# Tuning a minibinder against glutaredoxin

The target, glutaredoxin: MELKEQIINDIKTNSIMLYMKGTPEMPQCGFSNAVVQVLNHYGVEYNSTNVLADPEIRVKLSEYSNWPTIPQLFVKGELIGGADIAMELHNNGQLLDILDSPGEKIE

The starting design, a 66-residue minibinder: ESENRRVARRFARVLAKYEFSAAKAVERLIRETGDPTPEDIRNVLKSKSDPEDAEILFEKYLEALQ

Folding the sequences together gives this model.
């Protein structure tokens, strides 16, 4: 499977998908660590990919998302933002609603 | 109005999509300096990103200046 296709598939099939420097257990960047800490605070399940494992990951990711920086947090297939946006939404009380959003109507 | 100021304002709107605090910092820089230098922009980006990512964003700013 082509790397870009794998990235798109991961974004679309995981409710919460984080592209970061390092891993949740060993973040390699303070901005990536900040997003991990916020997600852990809420106790949500999420998937992650360490862009340092392969330099092409961030290139293909940024082509798809049209945003060049890491981390990138996707929820329900949509780029929410990076560390700055995640922290802002956390601090203003809006992030949990986004993370738990049904994304689809049941009615 | 200078080209630097106009491009910096446009760049802040792009940043506002995903980097709200960075966008606000660029807007503040524009208000305070009137005509921010490229180095002023670079320094703001460094405060909001890792060095590698700040350089990538700065290159996009430079492309917008052309």
């Amino acid at each position: 499977m082509e790397l870009k296709e794998q990235i798109i598939n991961d974004i679309k099939t995981n409710s919460i998908m984080l592209y970061m420097k390092g891993t949740p257990e060993m973040p390699q960047c303070g901005f990536s660590n900040a997003v991990v800490q916020v997600l852990n605070h809420y106790g949500v399940e999420y998937n992650s990919t360490n862009v340092l494992a392969d330099p092409e990951i961030r290139v293909k990711l940024s082509e798809y998302s049209n945003w060049p920086t890491i981390p990138q947090l996707f929820v329900k297939g949509e780029l929410i933002g990076g560390a700055d946006i995640a922290m802002e939404l956390h601090n203003n009380g809006q992030l949990l609603d986004i993370l738990d959003s049904p994304g689809e109507k049941i009615e | 109005e200078s080209e630097n100021r106009r491009v910096a304002r446009r760049f802040a709107r792009v940043l506002a999509k995903y980097e709200f605090s960075a966008a606000k910092a660029v807007e503040r820089l524009i208000r305070e300096t009137g005509d921010p230098t490229p180095e002023d922009i670079r320094n703001v980006l460094k405060s909001k990103s890792d060095p590698e990512d700040a350089e990538i964003l700065f290159e996009k700013y430079l492309e917008a200046l052309q």

The site on the target has a positively charged patch at Lys21 and Arg58, with Phe31 nearby, an uncharged loop from Trp67 to Ile70, and a helix bearing Asp84, Ile85 and Glu88. The starting binder meets the positive patch with Asp50, Glu52 and Asp53, covers the loop mainly with helices 1 and 4, and points the beginning of helix 2 at target Asp84.

All structures and binding changes here are computed, and none has been confirmed by measurement.

## Helix 2 and the edges of the site

Is the Phe20→Arg/Ile56→Tyr variant predicted to bind more tightly than the starting design?

Result: Yes, it is predicted to bind more tightly. Binder Arg20 keeps the backbone hydrogen bond to target Asp84, rests against Ile85 and pairs its positive charge with Glu88. Binder Tyr56 reaches target Arg58 as well as Pro68, which isoleucine already touched. Either substitution could be responsible, and both are carried forward.

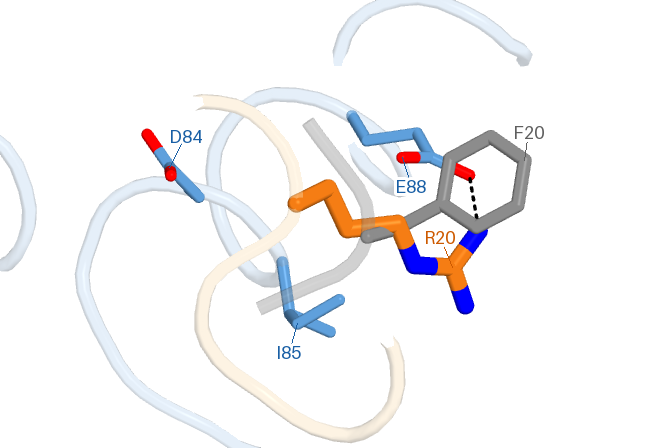
Phe20→Arg beside target Asp84, Ile85 and Glu88, with the old side chain gray, the new one orange and target residues blue. The close-ups each come from a single predicted structure, whose polar contacts are dashed; the text goes by what most predictions agree on, which may be fewer bonds.

Is Ser49→Lys predicted to strengthen or weaken binding, relative to the best design so far?

Result: Predicted to strengthen it. In this binder loop, serine only grazes target Phe31, while lysine grazes both Phe31 and Thr69. Such light contacts do not explain the gain. Lys49 is kept.

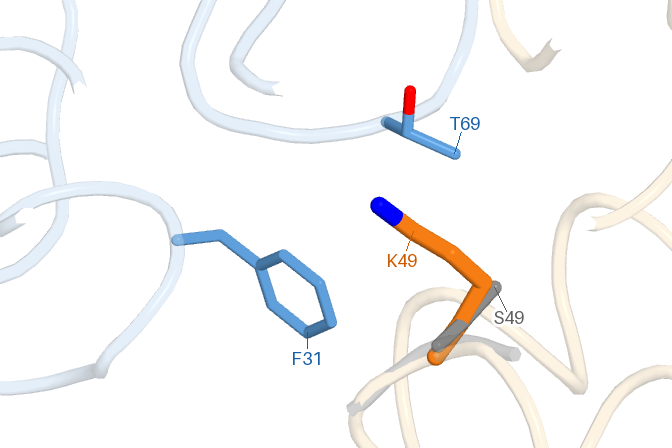
Ser49→Lys near target Phe31 and Thr69.

Which way, if any, does Arg20→Pro move binding?

Result: Neither way; predicted binding stays about the same. Proline gives up the hydrogen bond to target Asp84 and the salt bridge to Glu88, but sits against Asp84 and Ile85. That packing, or proline's rigidity at the start of a helix, may compensate. The binder keeps Arg20.

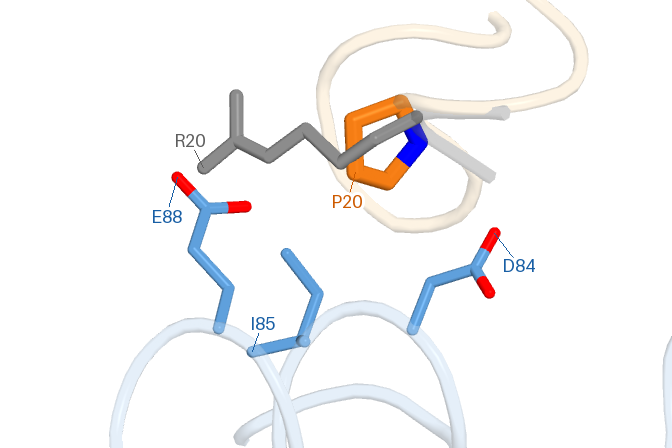
Arg20→Pro beside target Asp84, Ile85 and Glu88.

Does the Ala64→Glu variant bind more tightly than the best design so far?

Result: Yes, modelled binding is tighter. Neither side chain at this helix 4 position makes lasting contact with the target, so the contacts offer no explanation. Glu64 is carried forward.

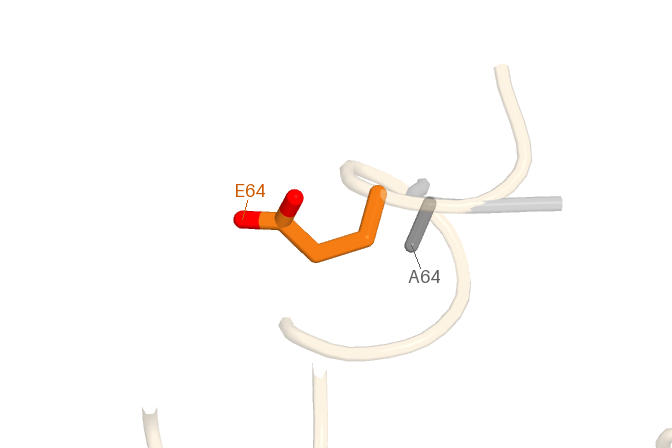
Ala64→Glu, with no target residue near enough to draw.

Is Ala22→Glu expected to strengthen or weaken binding?

Result: Expected to weaken it greatly. The alanine in binder helix 2 only brushes target Asp84, and glutamate puts a second negative charge there, which probably repels it. Binder Glu19 and Arg20 also lose their packing against target Thr69 and Asp84, respectively. New hydrogen bonds to target Asn66 and Trp67 appear not to compensate.

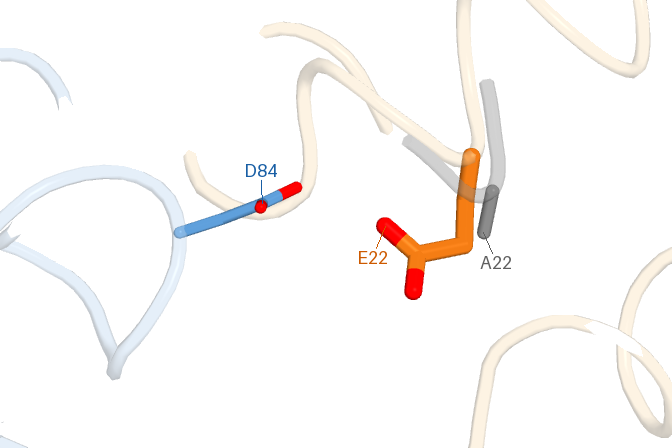
Ala22→Glu next to target Asp84.

## Around the target's Trp67 loop

In which direction does Glu19→Asp shift binding?

Result: Sharply downward, by prediction. Binder Glu19, in the loop before helix 2, lies against target Trp67 and Thr69 and hydrogen-bonds to Thr69, despite the like charge of nearby Asp84. The aspartate variant cannot be placed reliably on the target. With the same charge but one less carbon, it may fall short of that hydrogen bond.

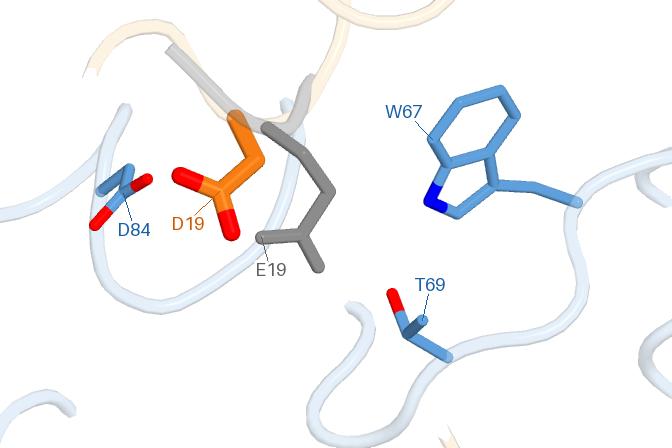
Glu19→Asp laid onto the earlier design's pose, with target Trp67, Thr69 and Asp84.

Does Tyr56→Ile give tighter binding than the best design so far?

Result: No; predicted binding is much weaker. Isoleucine still touches target Pro68 but no longer reaches Arg58, and binder Val14 and Lys60 come away from target Trp67. This suggests that the larger aromatic ring earns its place by spanning two target residues.

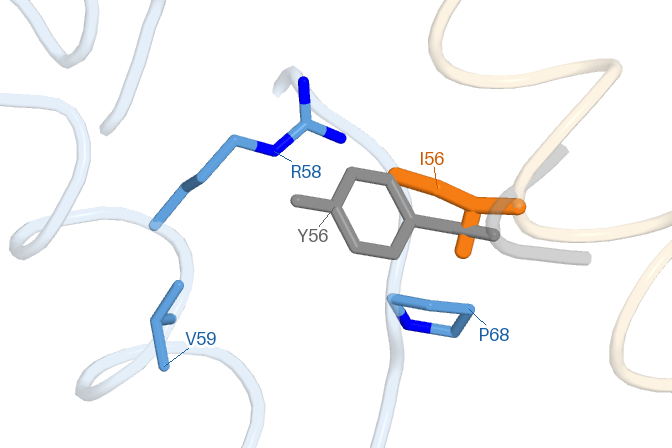
Tyr56→Ile with target Arg58, Val59 and Pro68.

Is Glu19→Val predicted to strengthen or weaken binding?

Result: Predicted to weaken it severely. No trustworthy model of the complex emerges. Valine removes the like charge near target Asp84, but its short side chain cannot hydrogen-bond to Thr69. Taken with the aspartate design, this suggests that the position needs both reach and a polar tip.

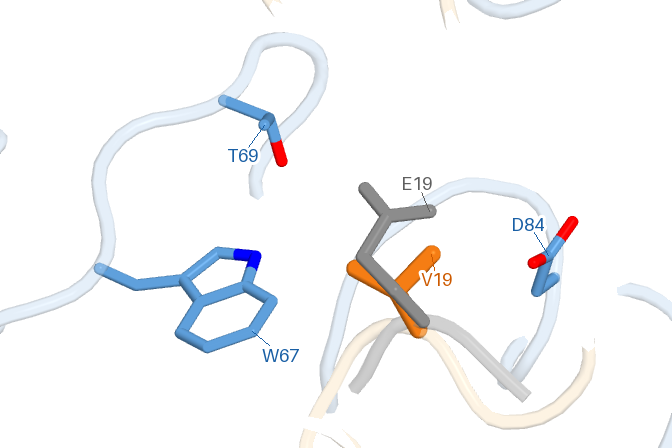
Glu19→Val with target Trp67, Thr69 and Asp84.

Which way does binding move with Lys46→Phe/Lys60→Met?

Result: Upward; computed binding improves. Binder position 46, in helix 3, has no persistent target contact before or after. At binder position 60, methionine lies on target Trp67 and Pro68 just as lysine did, and an uncharged chain may suit those rings better. The two effects cannot be separated, and both substitutions are kept.

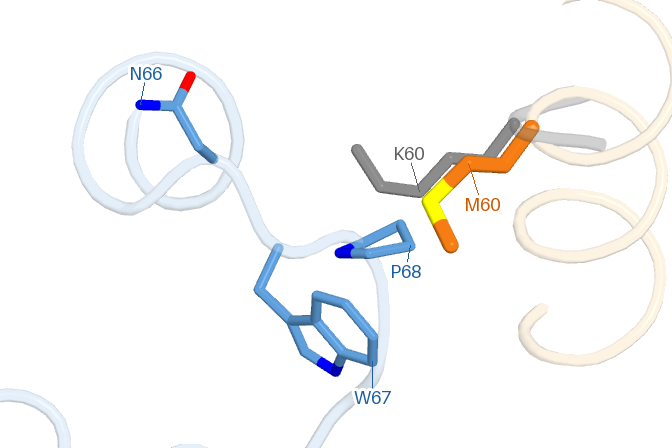
Lys60→Met with target Asn66, Trp67 and Pro68.

On this updated design, does Tyr56→Ile tighten binding?

Result: No; modelled binding is weaker, though the drop is smaller than before. The contact with target Arg58 disappears again, and binder Met60 loses touch with target Trp67. Tyrosine may also help seat the rest of helix 4.

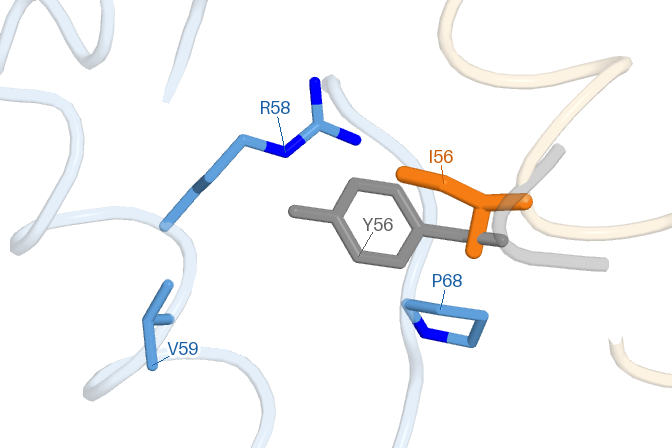
Tyr56→Ile beside target Arg58, Val59 and Pro68.

Should Leu15→Phe/Ala22→Leu strengthen or weaken binding?

Result: It is predicted to weaken binding greatly. Binder Phe15, in helix 1, presses on target Trp67, which leucine only skimmed, while binder Leu22 finds no stable partner. Binder Glu19, Arg20 and Met60 lose packing against target Thr69, Asp84 and Trp67, respectively. Extra bulk at either position may disturb the fit.

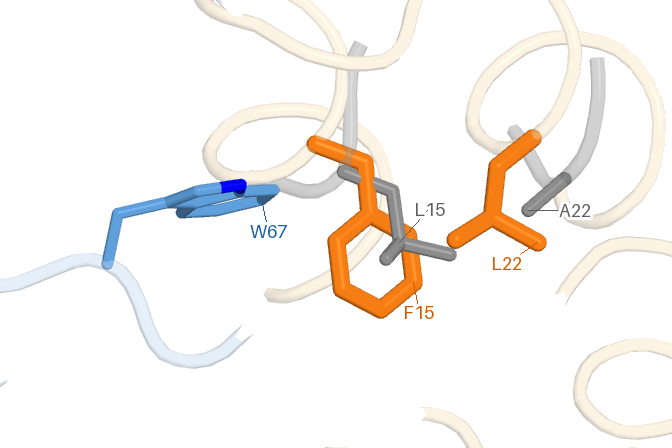
Leu15→Phe/Ala22→Leu with target Trp67.

## The target's positive patch and Phe31

Does the Lys49→Thr/Tyr56→Ile variant bind more tightly than the best design so far?

Result: No; computed binding is weaker. Binder Lys49 by now rests against target Phe31, which threonine hardly reaches, and isoleucine again gives up target Arg58. Binder Glu52 gains a salt bridge to target Lys21, apparently without making up the loss. Since Tyr56→Ile alone gives a similar outcome, threonine's share is unclear.

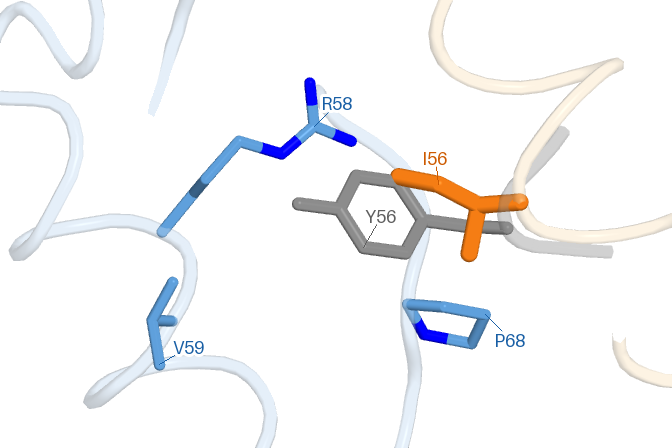
Tyr56→Ile near target Arg58, Val59 and Pro68.

Is Tyr56→Arg/Leu57→Phe predicted to strengthen or weaken binding?

Result: Predicted to weaken it sharply. The original pair covers target Arg58, Pro68 and Thr69, whereas the variant has no dependable bound position. Arginine may be repelled by target Arg58, or phenylalanine may crowd the loop, but this design cannot distinguish the two.

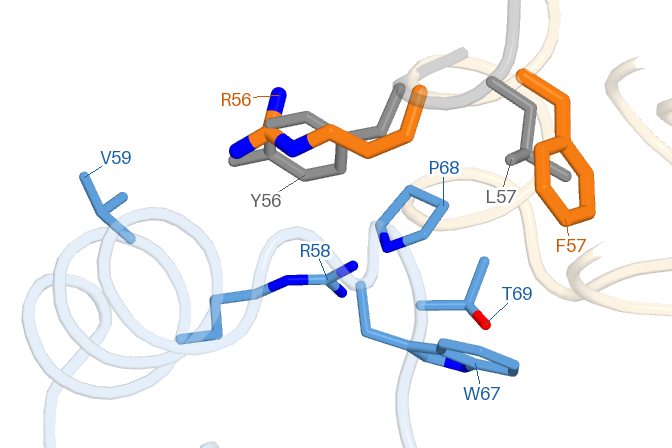
Tyr56→Arg/Leu57→Phe with target Arg58, Val59, Trp67, Pro68 and Thr69.

In which direction does Lys49→Ser move binding?

Result: Downward; predicted binding deteriorates. Packing against target Phe31 shrinks to a glancing touch. Lysine's long hydrocarbon stem probably suits that ring better, which agrees with the earlier gain from the opposite substitution.

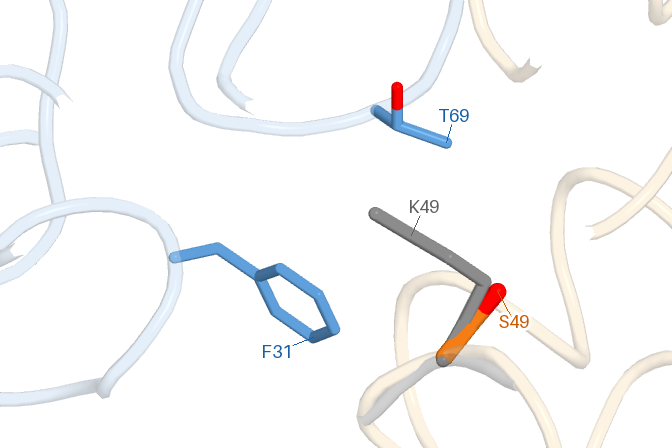
Lys49→Ser near target Phe31 and Thr69.

Does Asp53→His make the binder hold on more tightly?

Result: No; predicted binding is far weaker. Binder Asp53, in helix 4, forms salt bridges with target Lys21 and Arg58, touches Thr69 and hydrogen-bonds to the backbone of Ile70. With histidine, the binder's placement becomes uncertain. A bulkier, mostly neutral ring is unlikely to sustain a network built around a negative charge.

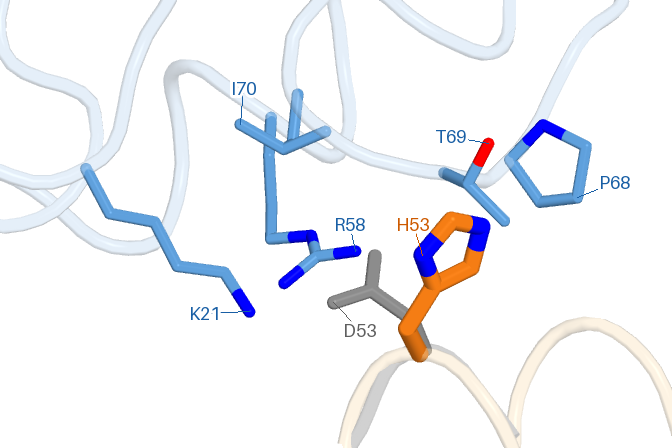
Asp53→His laid onto the earlier design's pose, with target Lys21, Arg58, Pro68, Thr69 and Ile70.

## The target's Asp84 helix

Is Ser21→Tyr expected to strengthen or weaken binding?

Result: Expected to weaken it greatly. Tyrosine keeps this helix 2 position's backbone hydrogen bond to target Asp84 and adds packing there, while binder Arg20 loses its own packing on that residue. Crowding is plausible, although these modest changes do not fully explain so large a drop.

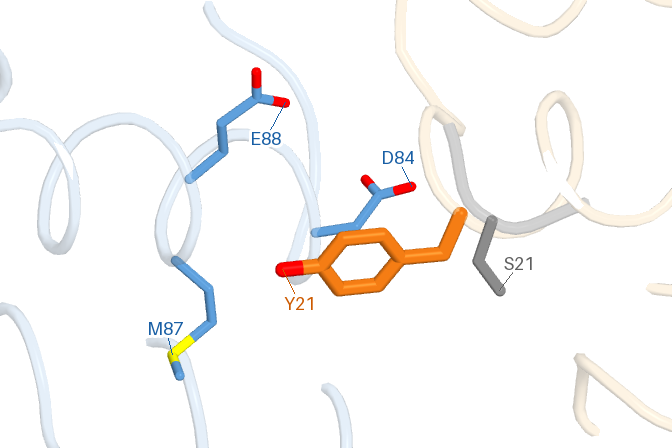
Ser21→Tyr with target Asp84, Met87 and Glu88.

Which way does Arg20→Phe/Tyr56→Ile shift binding?

Result: Steeply downward, by prediction. Phenylalanine touches target Glu88 but forms no salt bridge and no longer lies against Asp84 or Ile85. Isoleucine loses target Arg58, and binder Asp53 loses its hydrogen bond to target Ile70. The drop exceeds that of Tyr56→Ile alone on the same design, suggesting that arginine suits position 20 better than phenylalanine does.

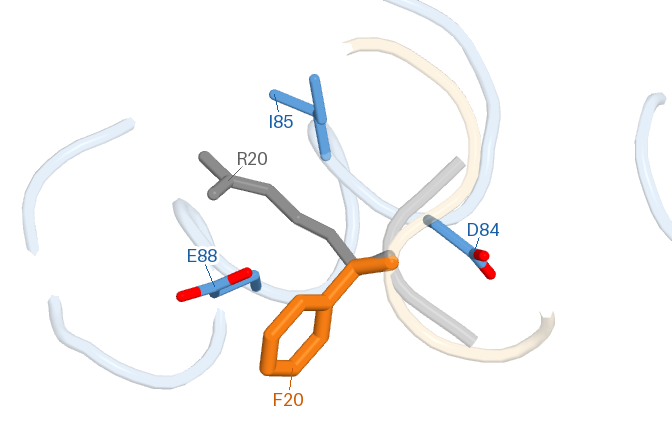
Arg20→Phe beside target Asp84, Ile85 and Glu88.

## The whole interface

The best design overall carries Phe20→Arg/Lys46→Phe/Ser49→Lys/Ile56→Tyr/Lys60→Met/Ala64→Glu. It is predicted to bind far more tightly than the starting design, and its interface is modelled with confidence.

Its sequence: ESENRRVARRFARVLAKYERSAAKAVERLIRETGDPTPEDIRNVLFSKKDPEDAEYLFEMYLEELQ

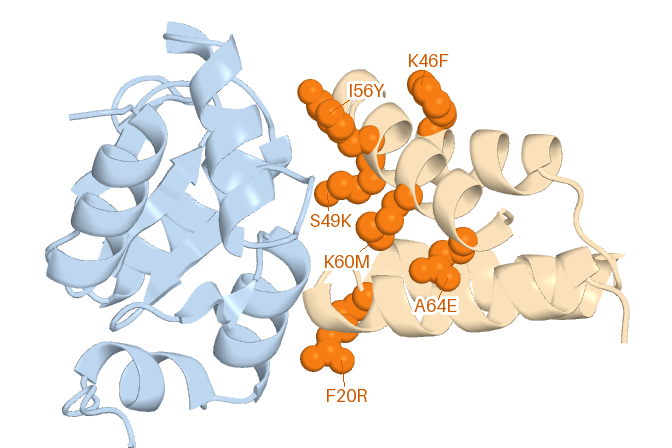
The final complex, with the target pale blue, the binder pale orange and side chains that differ from the start as orange spheres.

At the target's positive patch, the predictions favor an aspartate at binder position 53 to bridge target Lys21 and Arg58, flanked by the untested binder Asp50 and Glu52. They also favor tyrosine at binder position 56, spanning target Arg58 and Pro68, and a long lysine at binder position 49 against target Phe31.

Along the target's Trp67 loop, they favor glutamate at binder position 19, long enough to hydrogen-bond to target Thr69. Binder Val14, Tyr18, Leu57 and Met60 supply largely nonpolar packing around it, though none is tested alone. At binder position 20, arginine and proline fare about equally, so their shared packing on target Ile85 may matter more than charge. Binder Glu64 is favored for reasons the contacts do not reveal.

The predictions argue against shortening binder residues 19, 49 or 56, removing the charge at 53, or placing an acid at 22 beside target Asp84. They also favor keeping binder positions 21 and 22 small, since every design with a larger side chain there fares much worse.